# Designing an antibody Fv against a bacterial YCII-related domain-containing protein

Target sequence: MPEYLLLMHNDIPQRGEEGNANAWGDYLGGLQAADILEGGSAIGTGICVRKQGVAPPIAAHLSGYLRIQAEDLDEARTYLVGNPVYEAGGTVEIRELPRTD

Starting Fv (heavy chain H: and light chain L:, each numbered sequentially; target residues take no prefix): VH: QVQLQQSGAELVKPGASVKISCKASGYISKFRTLNWVKQRPGKGLEWIGQIILKVGLTNYNGKFKGKATLTADKSSSTAYMQFSSLTSEDSAVYFCAREQYDNSQRLEYWGQGTTLTVSS VL: DIQMTQTTSSLSASLGDRVSISCRASQDILTFLNWYQQKPDGTVKLLIHYASNLLSGVPSRFSGSGFGTDYSLTITNLEQEDIATYFCQQSFSLQLTFGAGTKLEIK

In silico complex, binder last:
């Protein structure tokens, strides 16, 4: 089963219903019950490092990630239903995680 | 071929509730969503909402939140749409529609429609 | 919500003609656009998905084009069976929306 990365951005238009504990619990619980949630975390501050020279700035617009199973991108996008960032009008970026075999 | 068979026409009074069913028949393939569409006489198509079958989540057009409730019973391959507090504005033909398993956002298979008439 | 506008509500043409039906989205929908045909008896059929991909069994005289906000359905060599109402529908958002429809009549 292919995996997809959901990247939550920090661009919710209005502060409010974007991430209370009940909404996230309901959403993640549904994904877990369907056995498609592989992992996730909030994304905080950080640094970029390179061996020599000035590194570019961090991708500061990212606020969290989820790793999910889906057969393709069309299925993966249906799992935005109920996502607190998406439902609040924020951006969720979906990226395929290709197999390394 | 997958066919969607909807329940028969309903004649109801204002304020009542009604439940419309949509059963898949023929060869059953894996599907992702089931959608409902409203069409008033002489008017266009209006999307009501969908149920995401694998996770049981529902996604509604805001106009129909609190009005329509979508459910499904996978064991019988049957989806349901329940309306509450019916008014004459709810008189319409209602279609169920679904994708084939690999395309959840195009409505490839349509039911025959269920006519709902709300009159005193 | 993404609004879909079909400015022509009805269109009259002759057998054998070529017609085009326009559909405009209120924002870029990246070719996530479907076309449906509703026959006078009320039955609905998907004709085209992803703006230009013809469904199996749909006559080759139907074609779709467009990108961004502007899309069209073209029917060549019109036949009597093409009397129908044609709807566009965007699937870019999970809040699906339809255009108001364009009714095609043949003289």
């Amino acid at each position: 089963m292919p995996e997809y990365l959901l990247l939550m951005h920090n661009d919710i238009p209005q502060r409010g219903e974007e991430g209370n504990a009940n909404a996230w619990g309901d959403y993640l619980g549904g994904l877990q019950a369907a056995d498609i949630l592989e992992g996730g975390s909030a994304i905080g501050t950080g640094i970029c490092v390179r061996k020599q020279g000035v590194a570019p700035p961090i991708a500061a617009h990212l606020s969290g990630y989820l790793r999910i199973q889906a057969e393709d991108l069309d299925e993966a996008r249906t799992y935005l239903v109920g996502n607190p960032v998406y439902e609040a009008g924020g951006t969720v970026e979906i990226r395929e995680l290709p197999r390394t075999d | 071929q997958v066919q969607l068979q909807q329940s028969g026409a309903e004649l109801v009074k204002p304020g009542a509730s009604v439940k419309i069913s949509c059963k898949a028949s023929g060869y059953i393939s894996k599907f992702r969503t089931l959608n409902w569409v409203k069409q008033r006489p002489g008017k266009g198509l209006e999307w009501i909402g969908q149920i995401i079958l694998k996770v049981g989540l529902t996604n509604y057009n805001g106009k129909f939140k609190g009005k329509a409730t979508l459910t499904a019973d996978k064991s019988s391959s049957t989806a349901y749409m329940q309306f509450s507090s019916l008014t004459s504005e709810d008189s319409a033909v209602y279609f169920c529609a679904r994708e084939q398993y690999d395309n959840s956002q195009r409505l490839e298979y349509w039911g025959q429609g269920t006519t709902l008439t709300v009159s005193s | 919500d993404i609004q879909m506008t079909q400015t022509t509500s009805s269109l009259s043409a002759s057998l054998g003609d070529r017609v085009s039906i326009s559909c405009r989205a209120s924002q870029d929908i990246l070719t996530f656009l479907n076309w449906y045909q509703q026959k006078p008896d009320g039955t609905v059929k998907l004709l085209i998905h992803y703006a230009s991909n013809l469904l199996s069994g749909v006559p080759s005289r139907f074609s779709g084009s467009g990108f961004g906000t502007d899309y069209s359905l073209t029917i060549t060599n019109l036949e009597q069976e093409d009397i129908a109402t044609y709807f566009c529908q965007q699937s870019f958002s999970l809040q699906l929306t339809f255009g108001a429809g364009t009714k095609l009549e043949i003289k």

Every structure and effect on binding described here is computed, not measured.

## Variant 1

The first replacements are H:F31W, H:Y101S and L:S91D. H:Phe31 and H:Tyr101 make no lasting target contact, while the backbone of L:Ser91 hydrogen-bonds to Arg77.

For this set, the model expects binding to rise, and the variant becomes the reference, the best design so far. L:Asp91 keeps the backbone bond, and neither heavy-chain position gains a contact. A negative charge near Arg77 may help, although no salt bridge appears here.

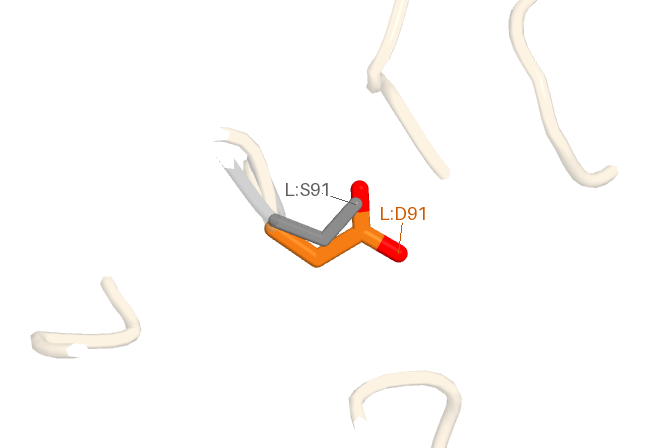
L:S91D, with no target residue close enough to draw; close-ups show old side chains gray, new ones orange and target residues blue. Only one of the repeated predictions is pictured each time, with dashes for its possible hydrogen bonds; the description keeps to bonds found in a majority of the models.

## Variant 2

H:N59H changes a residue resting against Val81, while L:D91E and L:F92N change residues whose backbones bond to Arg77.

Put simply, the trio is predicted to make this binder stick far less tightly, so the reference stays. No reliable complex emerges, leaving the cause unresolved.

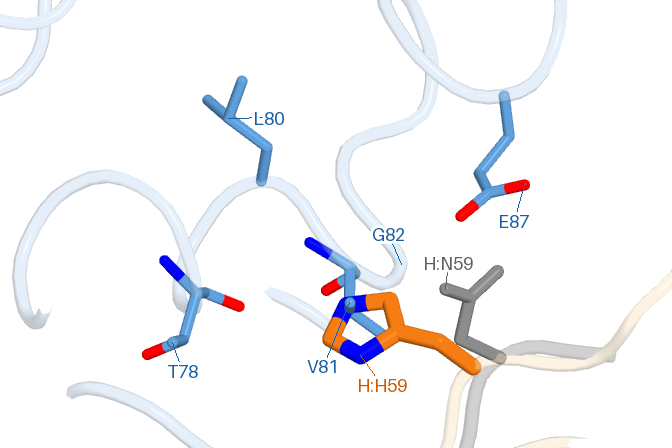
H:N59H overlaid on the earlier pose, with Thr78, Leu80, Val81, Gly82 and Glu87.

## Variant 3

This variant combines H:D102A, L:F92Y and L:S93F. H:Asp102 grazes Asp74, L:Phe92 bonds to Arg77 through its backbone, and L:Ser93 brushes that same arginine.

With these replacements, computed binding comes out much weaker than for the reference, and they are dropped. The model cannot place the Fv with confidence, so contacts offer no explanation.

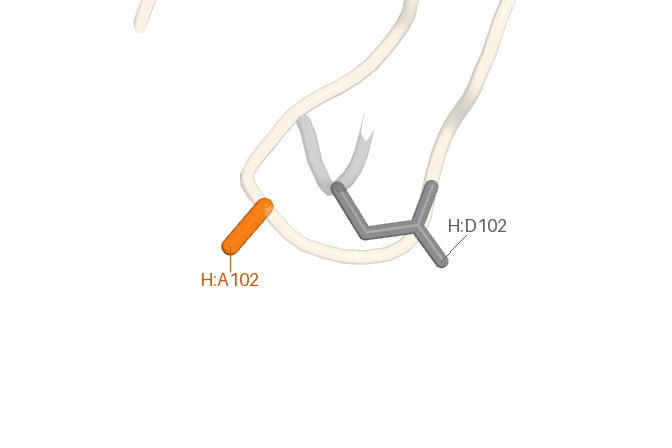
H:D102A overlaid on the earlier pose, with no target residue close enough to draw.

## Variant 4

H:K30S replaces a lysine salt-bridged to Glu71. It comes with L:I29V, at a position without target contact, and L:S93N, where serine skims Arg77.

The predicted result is an improvement, and this becomes the reference. None of the new residues contacts the target steadily, so the gain is unexplained. The lysine's bridge seems dispensable, perhaps because exposed ion pairs often barely repay the cost of shedding water.

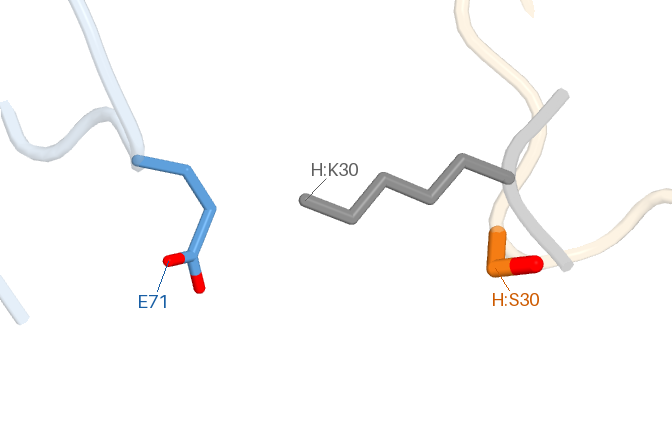
H:K30S beside Glu71.

## Variant 5

Next come H:L57G, H:R106Y and H:L107R. H:Leu57 lies against Val81; H:Arg106 and H:Leu107, in CDR-H3, have no regular target partner.

For this combination, the model expects binding to rise, and all three are carried forward. H:Gly57 only grazes Val81, H:Tyr106 brushes Asp74, and H:Arg107 makes no steady contact.

Larger changes occur elsewhere. H:Ser101 hydrogen-bonds to Glu71, L:Phe32 packs against Arg77, and L:Asp91 forms a salt bridge with Arg77, while H:Arg32 and H:Ser104 lose their bonds to Asp74. The gain plausibly comes from the interface settling differently.

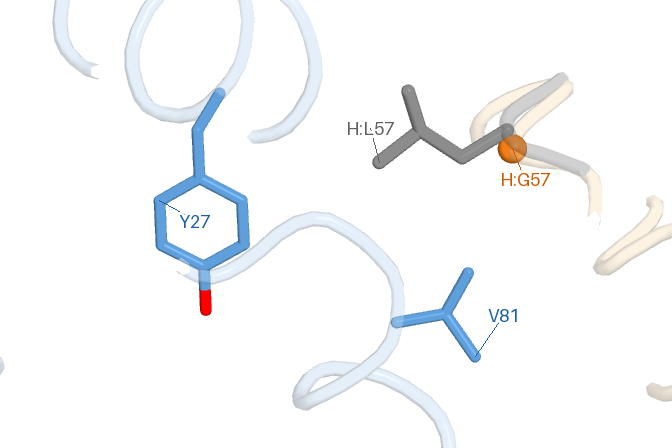
H:L57G with Tyr27 and Val81.

## Variant 6

The replacements are H:V55I, L:F92Y and L:L96P. H:Val55 packs against Tyr79, L:Phe92 now only brushes Arg77, and L:Leu96 has no steady contact.

Put simply, the modelled binder sticks about as tightly as before, and the reference is retained. H:Ile55 still meets Tyr79, L:Tyr92 makes a backbone bond to Arg77, and H:Thr33 gains packing against Thr78. Either branched hydrophobic residue seems to suit position 55, although opposing effects could cancel.

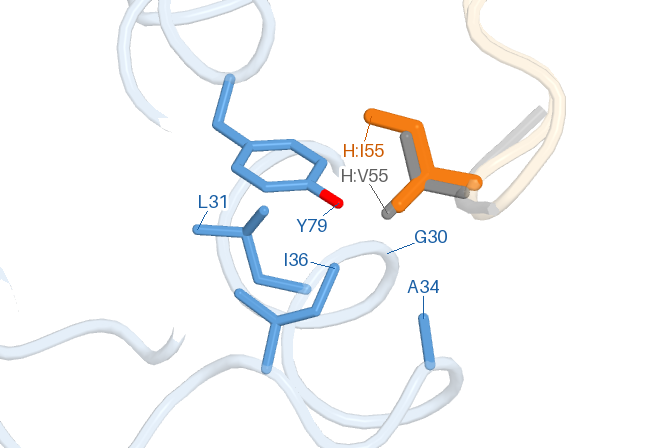
H:V55I with Gly30, Leu31, Ala34, Ile36 and Tyr79.

## Variant 7

H:K54L, H:N59E and L:F92Q replace residues that respectively pack against Ile36, rest on Val81 and graze Arg77.

With this set, predicted binding is far weaker than for the reference, which stands. H:Leu54 meets Ala34 instead, L:Gln92 bonds to Arg77 through its backbone, and H:Glu59 lies near Glu87. Repulsion between these glutamates is a likely contributor, as is removing a positive charge from beside an acidic surface.

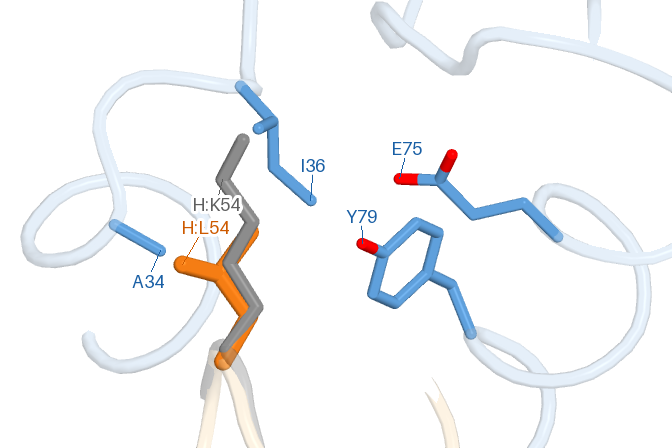
H:K54L with Ala34, Ile36, Glu75 and Tyr79.

## Variant 8

H:Q100G is paired with L:F92Y. H:Gln100 has no stable target contact, and L:Phe92 touches Arg77 lightly.

In summary, the pair is a predicted improvement and gives the new reference. L:Tyr92 makes the backbone bond to Arg77, H:Thr33 packs against Thr78, and H:Lys54 trades Ile36 for a salt bridge with Glu75. L:Leu94 loses its packing against Tyr86.

H:Gly100 makes no contact but may let CDR-H3 adopt a better shape. The tyrosine also appeared in variants 3 and 6 without a net gain, so it cannot simply take the credit.

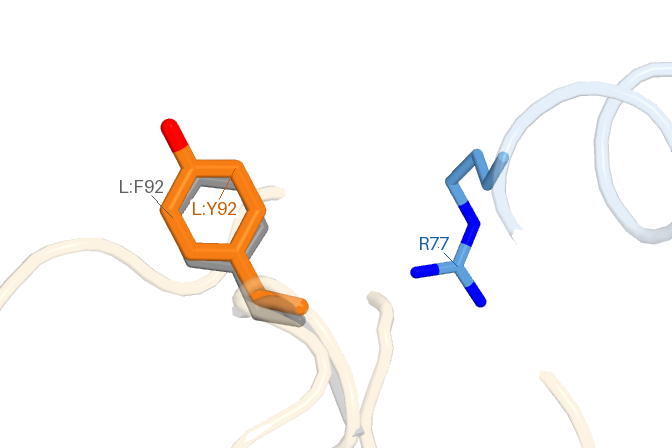
L:F92Y beside Arg77.

## Variant 9

This variant carries H:R32K, H:I52T and L:F32Q. H:Arg32 forms salt bridges with Glu71, Asp72 and Glu75, and also packs against Glu75. H:Ile52 covers Thr78, Tyr79 and Val81, while L:Phe32 lies against Arg77.

For these replacements, the model expects binding to fall sharply, and none is kept. H:Lys32 still packs against Glu75 but bridges only to Asp72, H:Thr52 reaches only Thr78, and L:Gln32 hardly meets Arg77. Lysine probably cannot span the acidic cluster as arginine's broad guanidinium group does, and the other replacements sacrifice nonpolar contact.

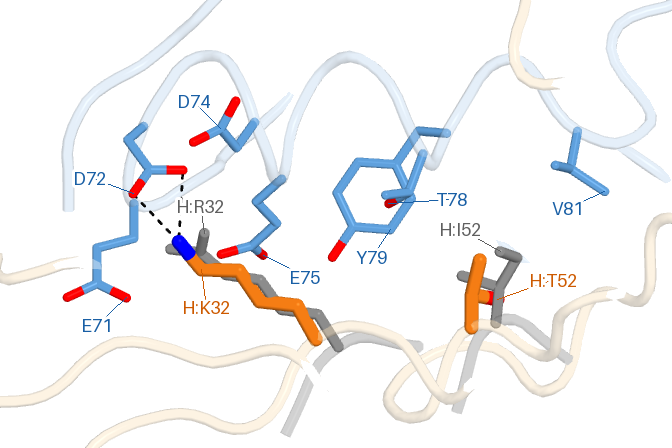
H:R32K and H:I52T with Glu71, Asp72, Asp74, Glu75, Thr78, Tyr79 and Val81.

## Variant 10

H:R32I changes the same bridging arginine, alongside H:T58E, where threonine skims Val81, and L:F32M, where phenylalanine packs against Arg77.

Put simply, the binder is predicted to hold on far less tightly, and the reference stays. H:Glu58 and L:Met32 preserve their predecessors' contacts. H:Ile32 packs against Glu75 but cannot form salt bridges, making the lost charge the likeliest cause.

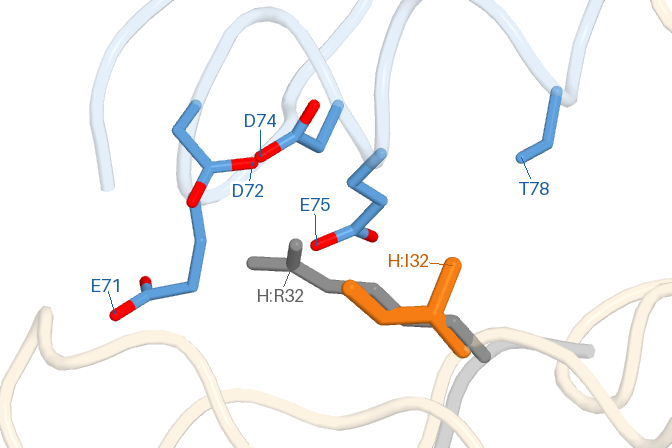
H:R32I with Glu71, Asp72, Asp74, Glu75 and Thr78.

## Variant 11

Here H:R32F joins H:N59H and H:S104G. H:Arg32 engages the acidic cluster, H:Asn59 rests on Val81, and H:Ser104 now hydrogen-bonds to Glu71 through both backbone and side chain.

With these changes, computed binding comes out much weaker than for the reference, and they are discarded. No dependable binding geometry is found. Removing both guanidinium and hydroxyl groups plausibly leaves Glu71 poorly partnered, though histidine at 59 also featured in the setback of variant 2.

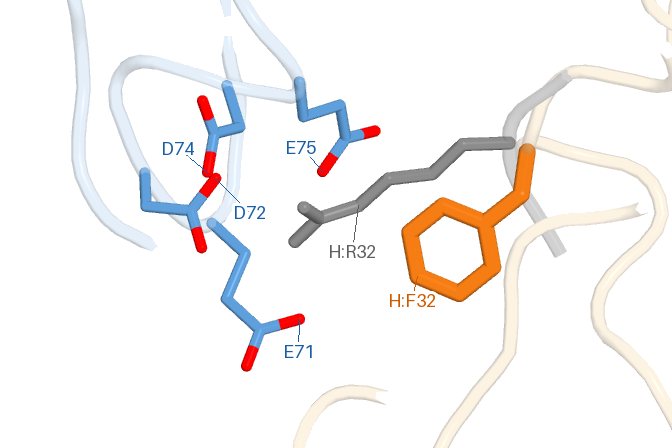
H:R32F overlaid on the earlier pose, with Glu71, Asp72, Asp74 and Glu75.

## Variant 12

H:R32V and L:L94G replace the salt-bridging arginine and a leucine in light contact with Arg77, Leu80, Val81 and Tyr86.

The forecast for this pair is a large setback, leaving the reference unchanged. The placement is again uncertain. Valine cannot pair with carboxylates and glycine offers no side chain for packing, so either could contribute.

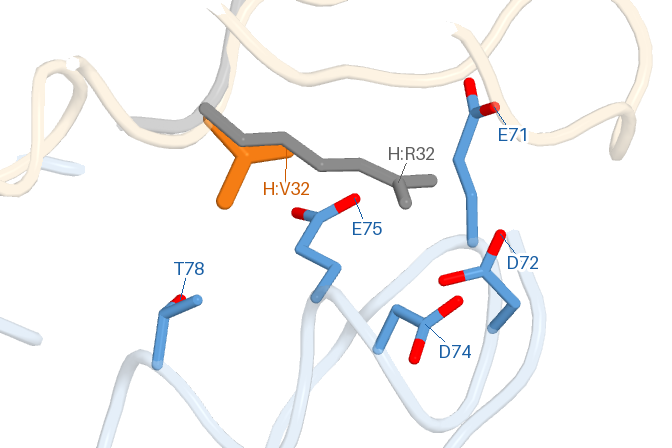
H:R32V with Glu71, Asp72, Asp74, Glu75 and Thr78.

## Variant 13

The replacements are H:N103T, L:D91L and L:N93R. H:Asn103 has no steady partner, L:Asp91 holds Arg77 by backbone bond and salt bridge, and the L:Asn93 backbone now bonds to Tyr86.

For this set, the model expects binding to drop steeply, so it is not adopted. H:Thr103 makes no contact, and L:Leu91 keeps only the backbone bond. L:Arg93 loses the bond to Tyr86 and grazes Arg77. Removing an acid and adding a base near that arginine probably outweighs new contacts between L:Tyr50 and Asp74.

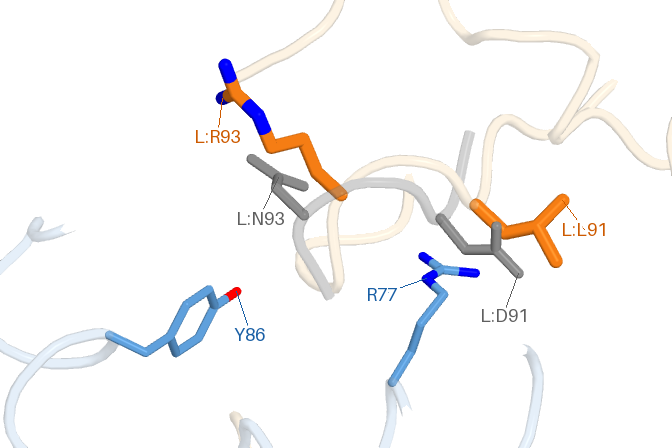
L:D91L and L:N93R with Arg77 and Tyr86.

## Variant 14

L:N93F and L:L94F alter neighbors in CDR-L3: the asparagine bonded to Tyr86 and the leucine brushing Arg77, Leu80, Val81 and Tyr86.

Put simply, the modelled binder sticks much less tightly, and the reference remains. L:Phe94 packs against Tyr86, but L:Phe93 has no lasting contact. Adjacent bulky rings may shift the loop enough to break its backbone bond.

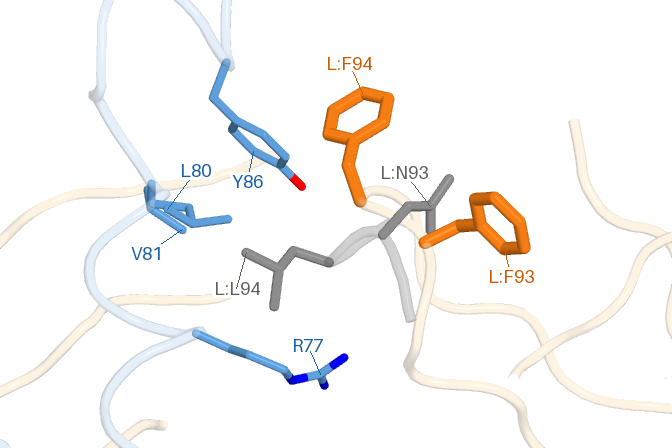
L:L94F and L:N93F with Arg77, Leu80, Val81 and Tyr86.

## Variant 15

H:R32K returns with H:I52F and H:S101I. The original residues respectively bridge the acidic cluster, cover Thr78, Tyr79 and Val81, and hydrogen-bond to Glu71.

With this trio, predicted binding is far weaker than for the reference, and it is set aside. H:Lys32 again bridges only to Asp72, H:Phe52 misses Tyr79, and H:Ile101 loses Glu71. Bonds from H:Ser104 to Glu71 and L:His49 to Asp74 also disappear. The polar network seems to unravel, despite a new bond from H:Ser30 to Glu71.

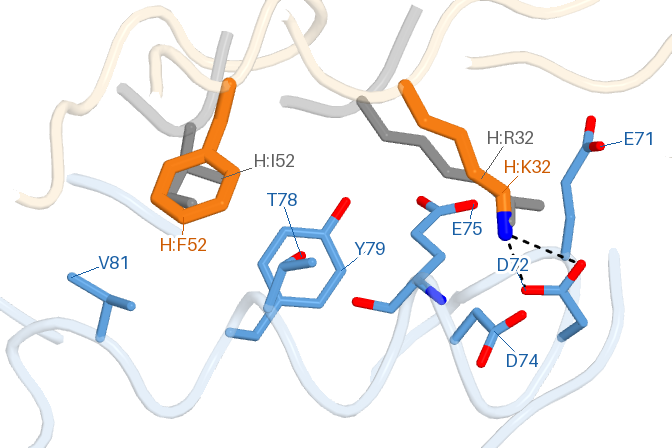
H:R32K and H:I52F with Glu71, Asp72, Asp74, Glu75, Thr78, Tyr79 and Val81.

## Variant 16

This variant combines H:G57L, H:S104N and L:F32R. H:Gly57 skims Val81, H:Ser104 bonds to Glu71, and L:Phe32 packs against Arg77.

In summary, the prediction is a setback, and the reference holds. H:Leu57 regains packing against Val81, but H:Asn104 merely brushes Glu71. L:Arg32 bridges to Asp74 while pressing against the like-charged Arg77, and L:His49 loses its bond to Asp74. Repulsion and lost hydrogen bonds probably exceed the gains.

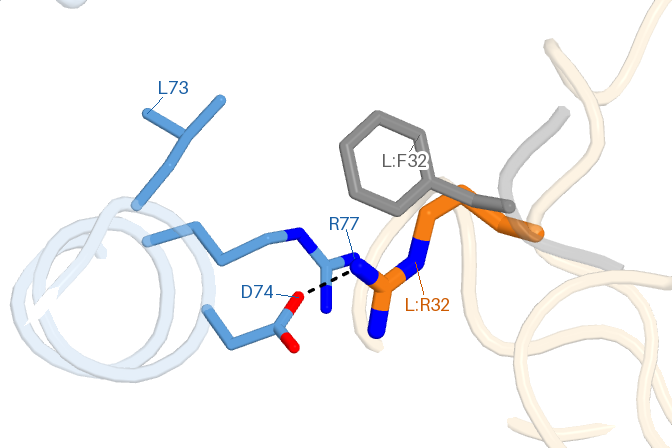
L:F32R with Leu73, Asp74 and Arg77.

## The resulting design

The best design is variant 8, which accumulates the replacements of variants 1, 4, 5 and 8. Its interface is modelled with confidence, and it is predicted to bind far better than the starting Fv.

Final sequence: VH: QVQLQQSGAELVKPGASVKISCKASGYISSWRTLNWVKQRPGKGLEWIGQIILKVGGTNYNGKFKGKATLTADKSSSTAYMQFSSLTSEDSAVYFCAREGSDNSQYREYWGQGTTLTVSS VL: DIQMTQTTSSLSASLGDRVSISCRASQDVLTFLNWYQQKPDGTVKLLIHYASNLLSGVPSRFSGSGFGTDYSLTITNLEQEDIATYFCQQDYNLQLTFGAGTKLEIK

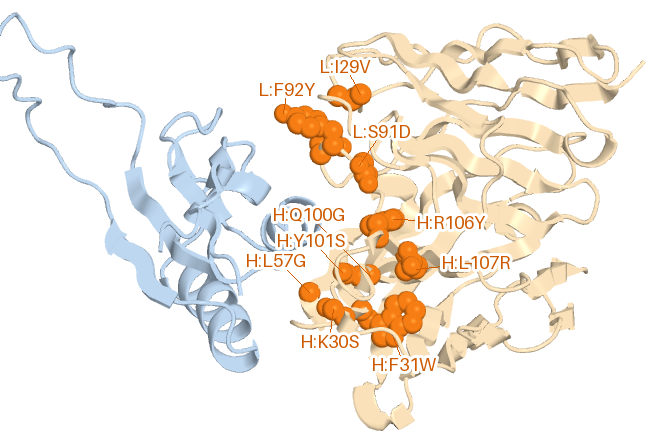
The final complex, with the target pale blue, the binder pale orange and side chains that differ from the start as orange spheres.

## What this target favors

The predictions favor arginine at H:32, facing Glu71, Asp72 and Glu75. Every variant replacing it fares far worse, even with lysine, although none changes it alone. Around it, they favor small hydroxyl side chains at H:101 and H:104 for Glu71, lysine at H:54 for Glu75, and L:His49 for Asp74.

Thr78, Tyr79 and Val81 appear to prefer compact packing partners: H:Thr33, H:Ile52, valine or isoleucine at H:55, and neutral H:Asn59. Arg77 is best served by aspartate at L:91, a phenyl ring at L:32 and backbone bonds from L:91 and L:92, with the L:Asn93 backbone reaching Tyr86.

The predictions discourage extra positive charge beside Arg77, negative charge near Glu87, and bulky residues at L:93. Since replacements are always tested in groups, these preferences remain inferences.